Scientist: The target is a terminase from Oscillospiraceae.

Target sequence: MTINGIEFDFSTLNANDVDRMLAAQTRQQERARTEGSRYTPESDYPAWLRFQCRIFMDYLDEVLGEGASEKLGLDGSNFNACLTVSKAFAEAMAAEKASVSALIHPAEERAQVSAAQAIPAPMNREQRRAAVKAHPAVVDFRAQEAAKATRRAQLKAELEALDNA

Starting minibinder: SLKEEAEKAFKELDKISKKNWSAAENNSSEGVPELLEEAEKVYKDTKDLVKRSSGKMSEIAQFLRNDARAAEGYVATYLAQVYQRAGQ

In silico complex, binder last:
């Protein structure tokens, strides 16, 4: 599989590679839930960014092979780079799956699949269910938003009072 | 006015947070890239607001800047999870 012009020993058509990817994703999610509970953007944004970069880079190295994250230009400090690589990997996987679909479903289906390939498709019900089970970060996100709501309300009230003075 | 700019930032961050939370609850990617751009813009605007503020307004502007930066981070994290799921 080629990502950003770099060849990796990974294919969505190899069951062992897919098993490795799913296991690595489970480990990343568990780290986000357990280790990640210590970090919030509000308390220490640089530390939170470095943590998110680290768990993503470790995920890539498990899936694509040792040193893969470094080959892709990730240094553990730039989460925008992580996001860009995540998109490129998803696009490469979608392109590979579309090649198989085009072999199974003749020319009319091939044209439809090719038109859809460049953008991640919206998740279906089954994918949404699996993602919820696999990503406890949704729960952590809600709790973090609720925790800062009181401070936000206080400062909104103080802002209103400034003109009354 | 500085007050109007701060009020606008509060409203925009409330909208970004609600939309990102709704997308996460529904496992939807719809509009999430646009939320990231919106959060980045609010961060830039509130960073500028801090430079032009003093006293209590500066305290409020600094909270809004930090909140916008956090919102950007939360949206970006969710978008990364969306990409990981879409690739499977």
């Amino acid at each position: 599989m080629t990502i950003n012009g770099i060849e990796f020993d990974f294919s969505t058509l190899n069951a062992n590679d897919v098993d490795r990817m799913l296991a690595a994703q489970t480990r990343q999610q568990e780290r986000a839930r357990t280790e990640g509970s210590r970090y919030t953007p509000e308390s220490d944004y640089p530390a939170w960014l470095r943590f998110q970069c680290r768990i993503f880079m470790d995920y890539l190295d498990e899936v694509l092979g040792e040193g893969a994250s470094e080959k892709l230009g990730l240094d553990g400090s730039n989460f925008n780079a992580c996001l860009t690589v995540s998109k490129a990997f998803a696009e490469a996987m979608a392109a590979e799956k579309a090649s198989v679909s085009a072999l199974i479903h003749p020319a009319e289906e091939r044209a439809q699949v090719s038109a859809a390939q460049a953008i991640p498709a919206p998740m279906n019900r089954e994918q949404r269910r699996a993602a919820v089970k696999a990503h406890p970060a949704v729960v952590d996100f809600r709790a973090q938003e609720a925790a800062k709501a009181t401070r936000r309300a206080q400062l909104k009230a103080e802002l209103e009072a400034l003109d009354n003075a | 006015s500085l007050k109007e700019e701060a009020e606008k930032a509060f409203k925009e961050l409330d909208k970004i947070s609600k939309k990102n939370w709704s997308a996460a609850e529904n496992n939807s990617s719809e509009g999430v890239p646009e939320l990231l751009e919106e959060a980045e813009k609010v961060y830039k605007d509130t960073k500028d607001l801090v430079k032009r503020s003093s006293g209590k307004m500066s305290e409020i502007a600094q909270f809004l800047r930090n909140d916008a930066r956090a919102a950007e981070g939360y949206v970006a994290t969710y978008l990364a999870q969306v990409y990981q799921r879409a690739g499977q």

Colleague: All structures and outcomes here are computed predictions, untested by experiment.

Scientist: What happens if binder Tyr83, in helix 3, changes to Leu?

Colleague: Predicted binding is weaker, so the start remains the baseline. The tyrosine lies against target Leu83, Ser86, Lys87 and Ala90. Leucine may be too small to cover that patch, though the variant cannot be placed reliably.

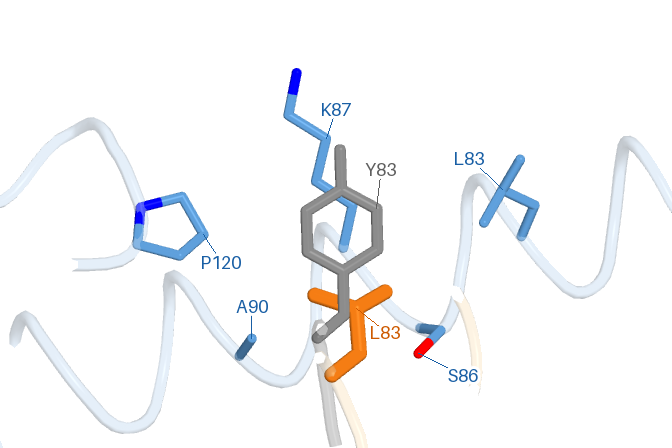
Binder Tyr83 to Leu, overlaid on the earlier pose near target Leu83, Ser86 and Lys87, with the old side chain gray, the new orange and target residues blue. Only one of the repeated predictions is pictured each time, with dashes for its possible hydrogen bonds; some don't hold up in repeat predictions, and the text doesn't count them.

Scientist: And binder Ala80 to Leu, in the same helix?

Colleague: The modelled interaction gets much stronger, making this the baseline. Alanine only grazes the target, whereas leucine nestles against target Phe56, Phe79 and Leu83. It probably fills hydrophobic space that a methyl group leaves empty.

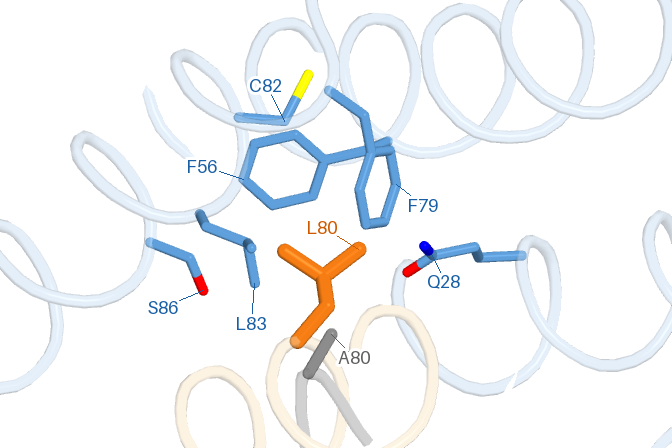
Binder Ala80 to Leu beside target Phe56, Phe79 and Leu83.

Scientist: What about binder Trp21 to Leu in helix 1, with Pro33 to Glu in helix 2?

Colleague: The pair is expected to help, and both carry forward. Leucine keeps tryptophan's contact with target Phe141 and also meets target Arg142. Glutamate forms a salt bridge with target Lys87, where proline had no lasting partner. Removing proline might also steady the helix, but neither change can be credited alone.

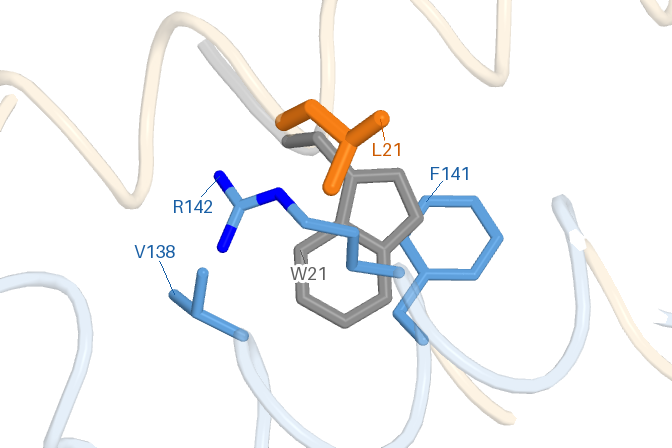
Binder Trp21 to Leu near target Val138, Phe141 and Arg142.

Scientist: How do binder Ala76 to Phe and Gln84 to Thr fare together in helix 3?

Colleague: They are strongly disfavored by the calculation, and the baseline stands. Ala76 sits against target Phe79, while Gln84 hydrogen-bonds to target Gln28 and touches target Phe56 and Tyr59. Phenylalanine may crowd the site and threonine may fall short, but the variant's placement is too uncertain to tell.

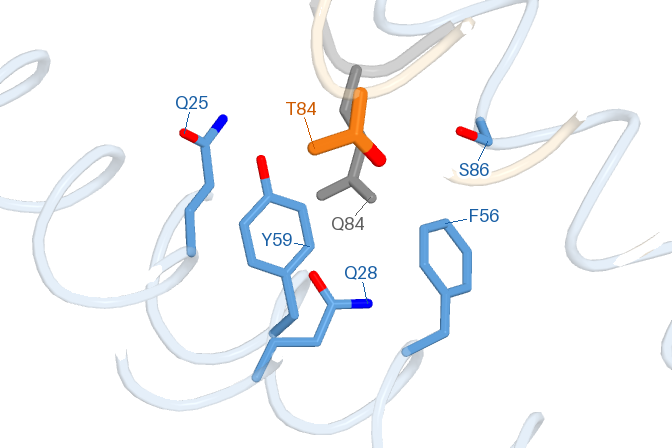
Binder Gln84 to Thr near target Gln28, Phe56 and Tyr59.

Scientist: What does binder Ser17 to Lys do in helix 1?

Colleague: Predicted binding is about the same, so serine stays. Its hydrogen bond to target Glu145 becomes a salt bridge, and lysine also reaches target Phe141. However, the new positive charge lies near target Lys148 and Arg152, which may cancel the benefit.

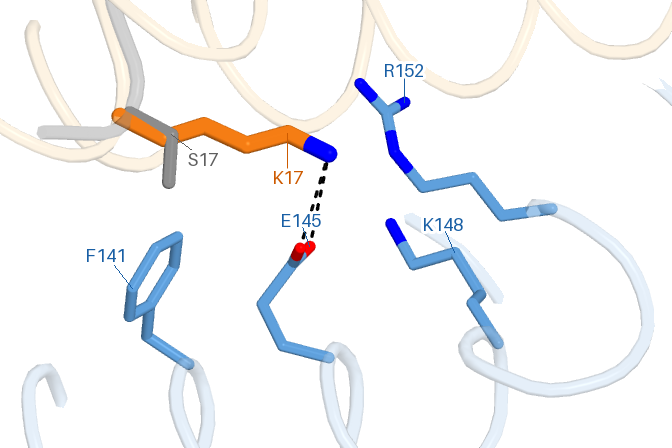
Binder Ser17 to Lys among target Phe141, Glu145, Lys148 and Arg152.

Scientist: This step pairs binder Glu40 to Thr in helix 2 with Tyr74 to Val in helix 3. The result?

Colleague: The modelled interaction hardly shifts, and neither is kept. Position 40 has little target contact either way. Valine still touches target Phe141 but loses tyrosine's contacts with target Pro41, Glu42, Asp140 and Gln144, including the hydrogen bond to Glu42. The contacts don't explain why that costs so little.

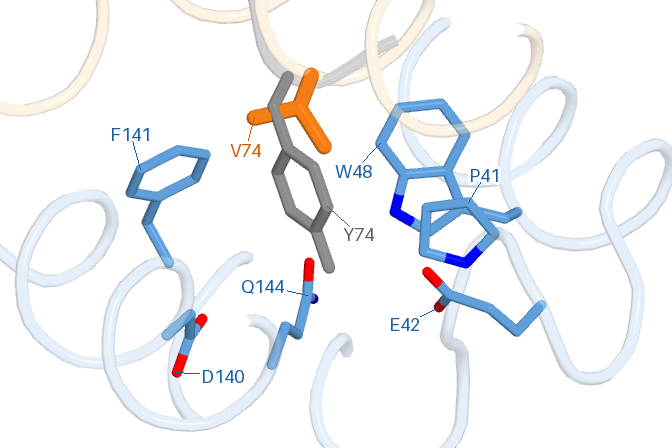
Binder Tyr74 to Val near target Pro41, Glu42 and Phe141.

Scientist: And binder Asn20 to Tyr in helix 1, with Thr77 to Gln in helix 3?

Colleague: Predicted binding is stronger, and both join the baseline. Tyrosine, like asparagine, meets target Phe141, perhaps offering that ring a broader surface. Glutamine retains threonine's contacts with target Trp48 and Gln52 but loses target Phe79. Contacts elsewhere shift too, so the source of the gain is unclear.

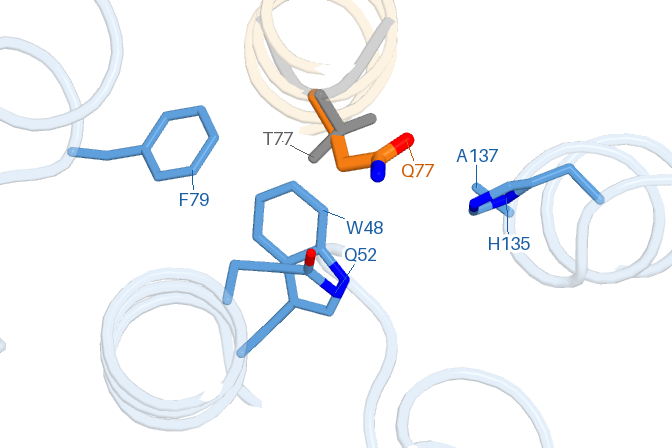
Binder Thr77 to Gln near target Trp48, Gln52 and Phe79.

Scientist: What comes of binder Ala70 to Trp in helix 3?

Colleague: It is expected to hurt, so alanine remains. Tryptophan adds target Pro41 to alanine's contact with target Glu42, but binder Glu59 loses touch with target Leu155. The bulky ring may nudge the helix out of position.

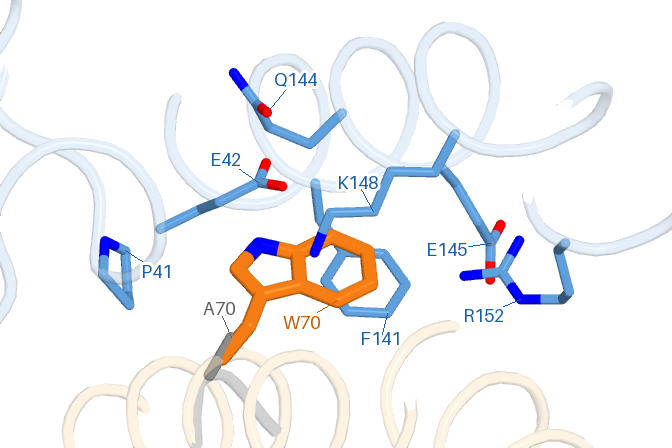
Binder Ala70 to Trp beside target Pro41 and Glu42.

Scientist: How about binder Ser1 to Asn at the N-terminus, with Ala86 to Ser late in helix 3?

Colleague: The calculation has no real preference, and the baseline holds. Before and after, position 1 only brushes target Asn164 and Ala165, and position 86 skims target Ala90. Such marginal contacts probably contribute little.

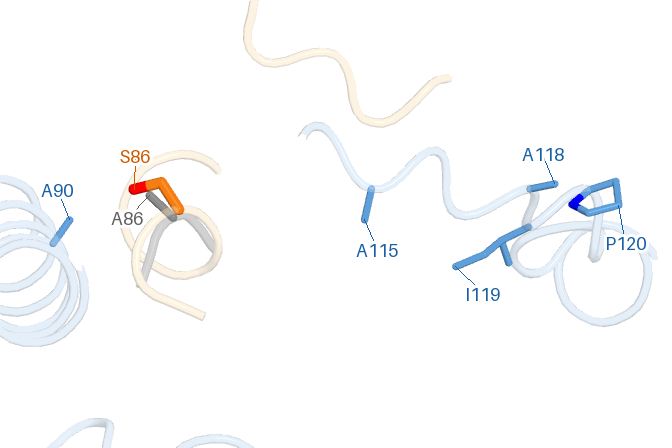
Binder Ala86 to Ser near target Ala90 and Pro120.

Scientist: And binder Gln88 to Met, at the C-terminus?

Colleague: Predicted binding is essentially unchanged, so glutamine stays. Methionine keeps the contact with target Leu22 but gives up target Met21, a hydrogen bond to target Gln25 and a backbone hydrogen bond to target Lys97. Bonds at a flexible chain end may be worth little.

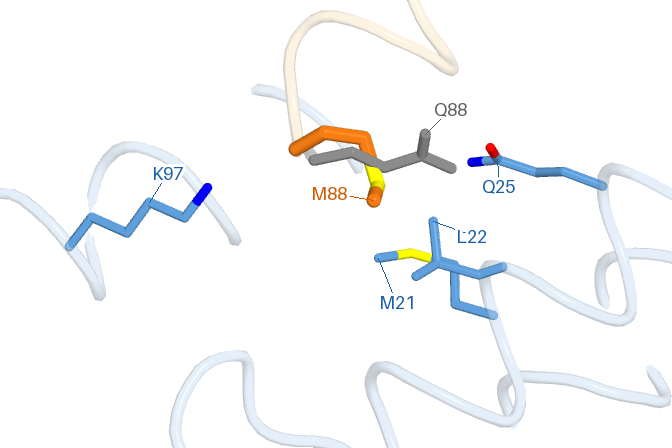
Binder Gln88 to Met near target Met21, Leu22, Gln25 and Lys97.

Scientist: What follows from binder Glu7 to Asp in helix 1?

Colleague: The modelled interaction stays level, and the change is set aside. The shorter side chain no longer reaches target Leu159 and remains near target Glu160, so any repulsion between the acids presumably persists.

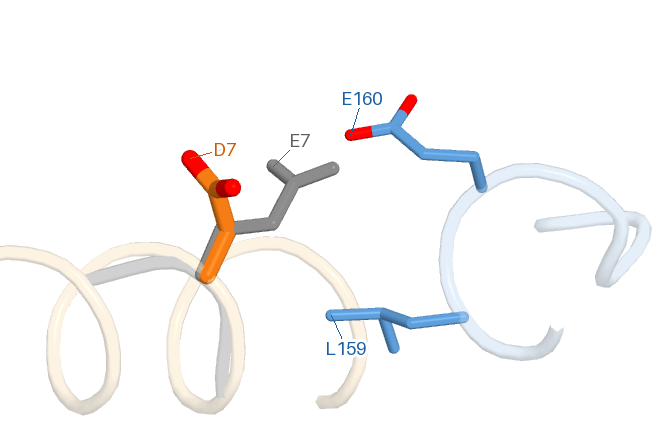
Binder Glu7 to Asp beside target Leu159 and Glu160.

Scientist: What about binder Leu21 to Trp in helix 1, with Leu80 to Arg in helix 3?

Colleague: Predicted binding is far weaker, so both leucines stay. Arginine meets the same target Phe56, Phe79 and Leu83, probably burying a charge among hydrophobic groups. Tryptophan trades target Phe141 for target Val138, and binder Glu25 loses its salt bridge to target Arg142. Either change could contribute.

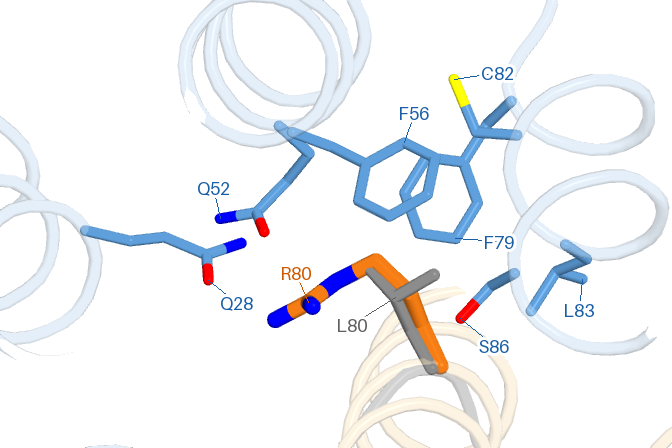
Binder Leu80 to Arg among target Phe56, Phe79 and Leu83.

Scientist: And binder Arg69 to Met in helix 3?

Colleague: It is roughly neutral in the calculation and isn't adopted. Both side chains rest against target Tyr45, suggesting that this contact doesn't need a charge.

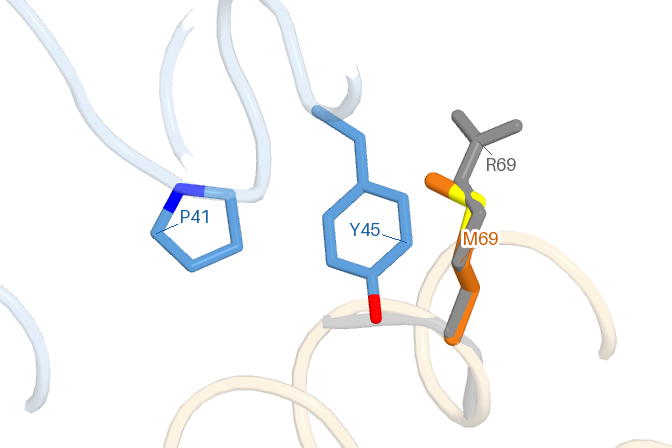
Binder Arg69 to Met near target Pro41 and Tyr45.

Scientist: How does binder Phe63 to Trp fare, also in helix 3?

Colleague: Expected binding is much the same, so phenylalanine remains. Both rings lie along target Arg151, Arg152 and Leu155. Tryptophan also reaches target Lys148, but binder Glu59 loses its contact with target Leu155. The smaller ring seems sufficient.

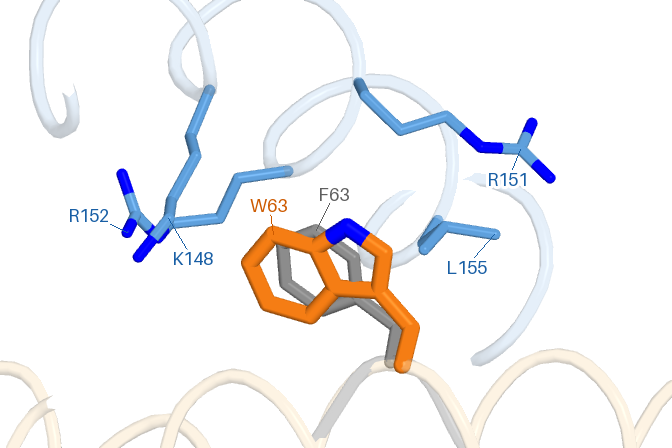
Binder Phe63 to Trp beside target Lys148, Arg151, Arg152 and Leu155.

Scientist: What does binder Asn26 to Phe do in helix 1?

Colleague: The modelled interaction is about as strong as before, leaving the baseline in place. Asparagine grazes target Arg128 and phenylalanine grazes target Arg129, so the ring apparently finds little to bury itself against.

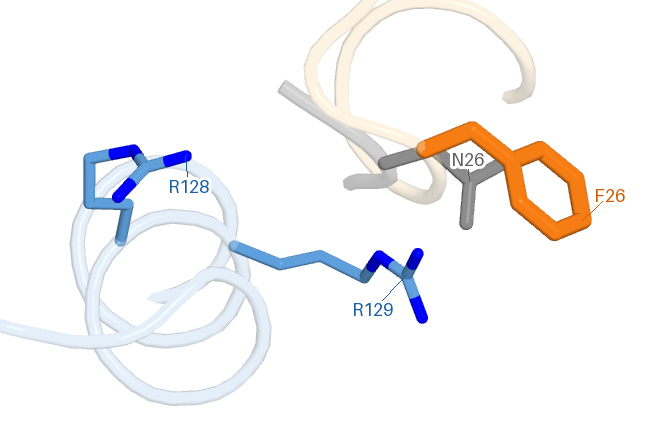
Binder Asn26 to Phe near target Arg128 and Arg129.

Scientist: Which design ranks highest overall?

Colleague: The one combining Ala80 to Leu, Trp21 to Leu, Pro33 to Glu, Asn20 to Tyr and Thr77 to Gln. Its predicted binding is far stronger than the start's, and its interface is modelled with confidence.

Its sequence: SLKEEAEKAFKELDKISKKYLSAAENNSSEGVEELLEEAEKVYKDTKDLVKRSSGKMSEIAQFLRNDARAAEGYVAQYLLQVYQRAGQ

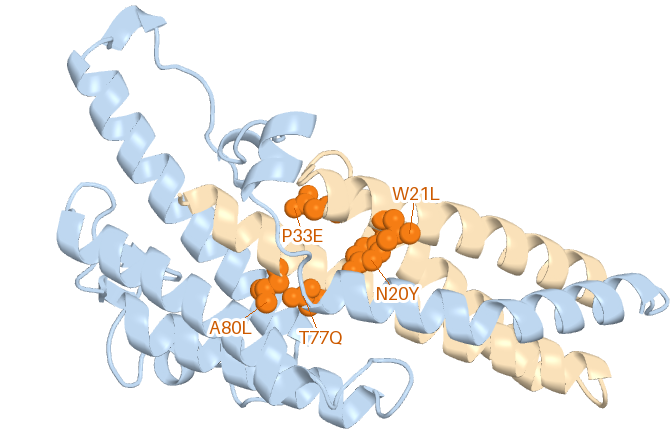
The final complex, with the target pale blue, the binder pale orange and side chains that differ from the start as orange spheres.

Scientist: So what does this target want from a binder?

Colleague: Most clearly, the predictions favor a hydrophobic side chain such as leucine at binder position 80, against target Phe56, Phe79 and Leu83, and tyrosine over leucine at binder position 83. They also favor binder Leu21 with Glu33, and Tyr20 with Gln77, though only as pairs. These provide packing around target Phe141, an acid facing target Lys87, and contact with target Trp48 and Gln52. Along the target helix bearing Arg152 and Leu155, either aromatic ring tried at binder position 63 serves.

The predictions disfavor tryptophan at binder position 70 and, more strongly, Phe76 with Thr84 or Arg80 with Trp21. That suggests keeping binder positions 70 and 76 small, retaining a long polar side chain at 84, and keeping charge out of the hydrophobic patch.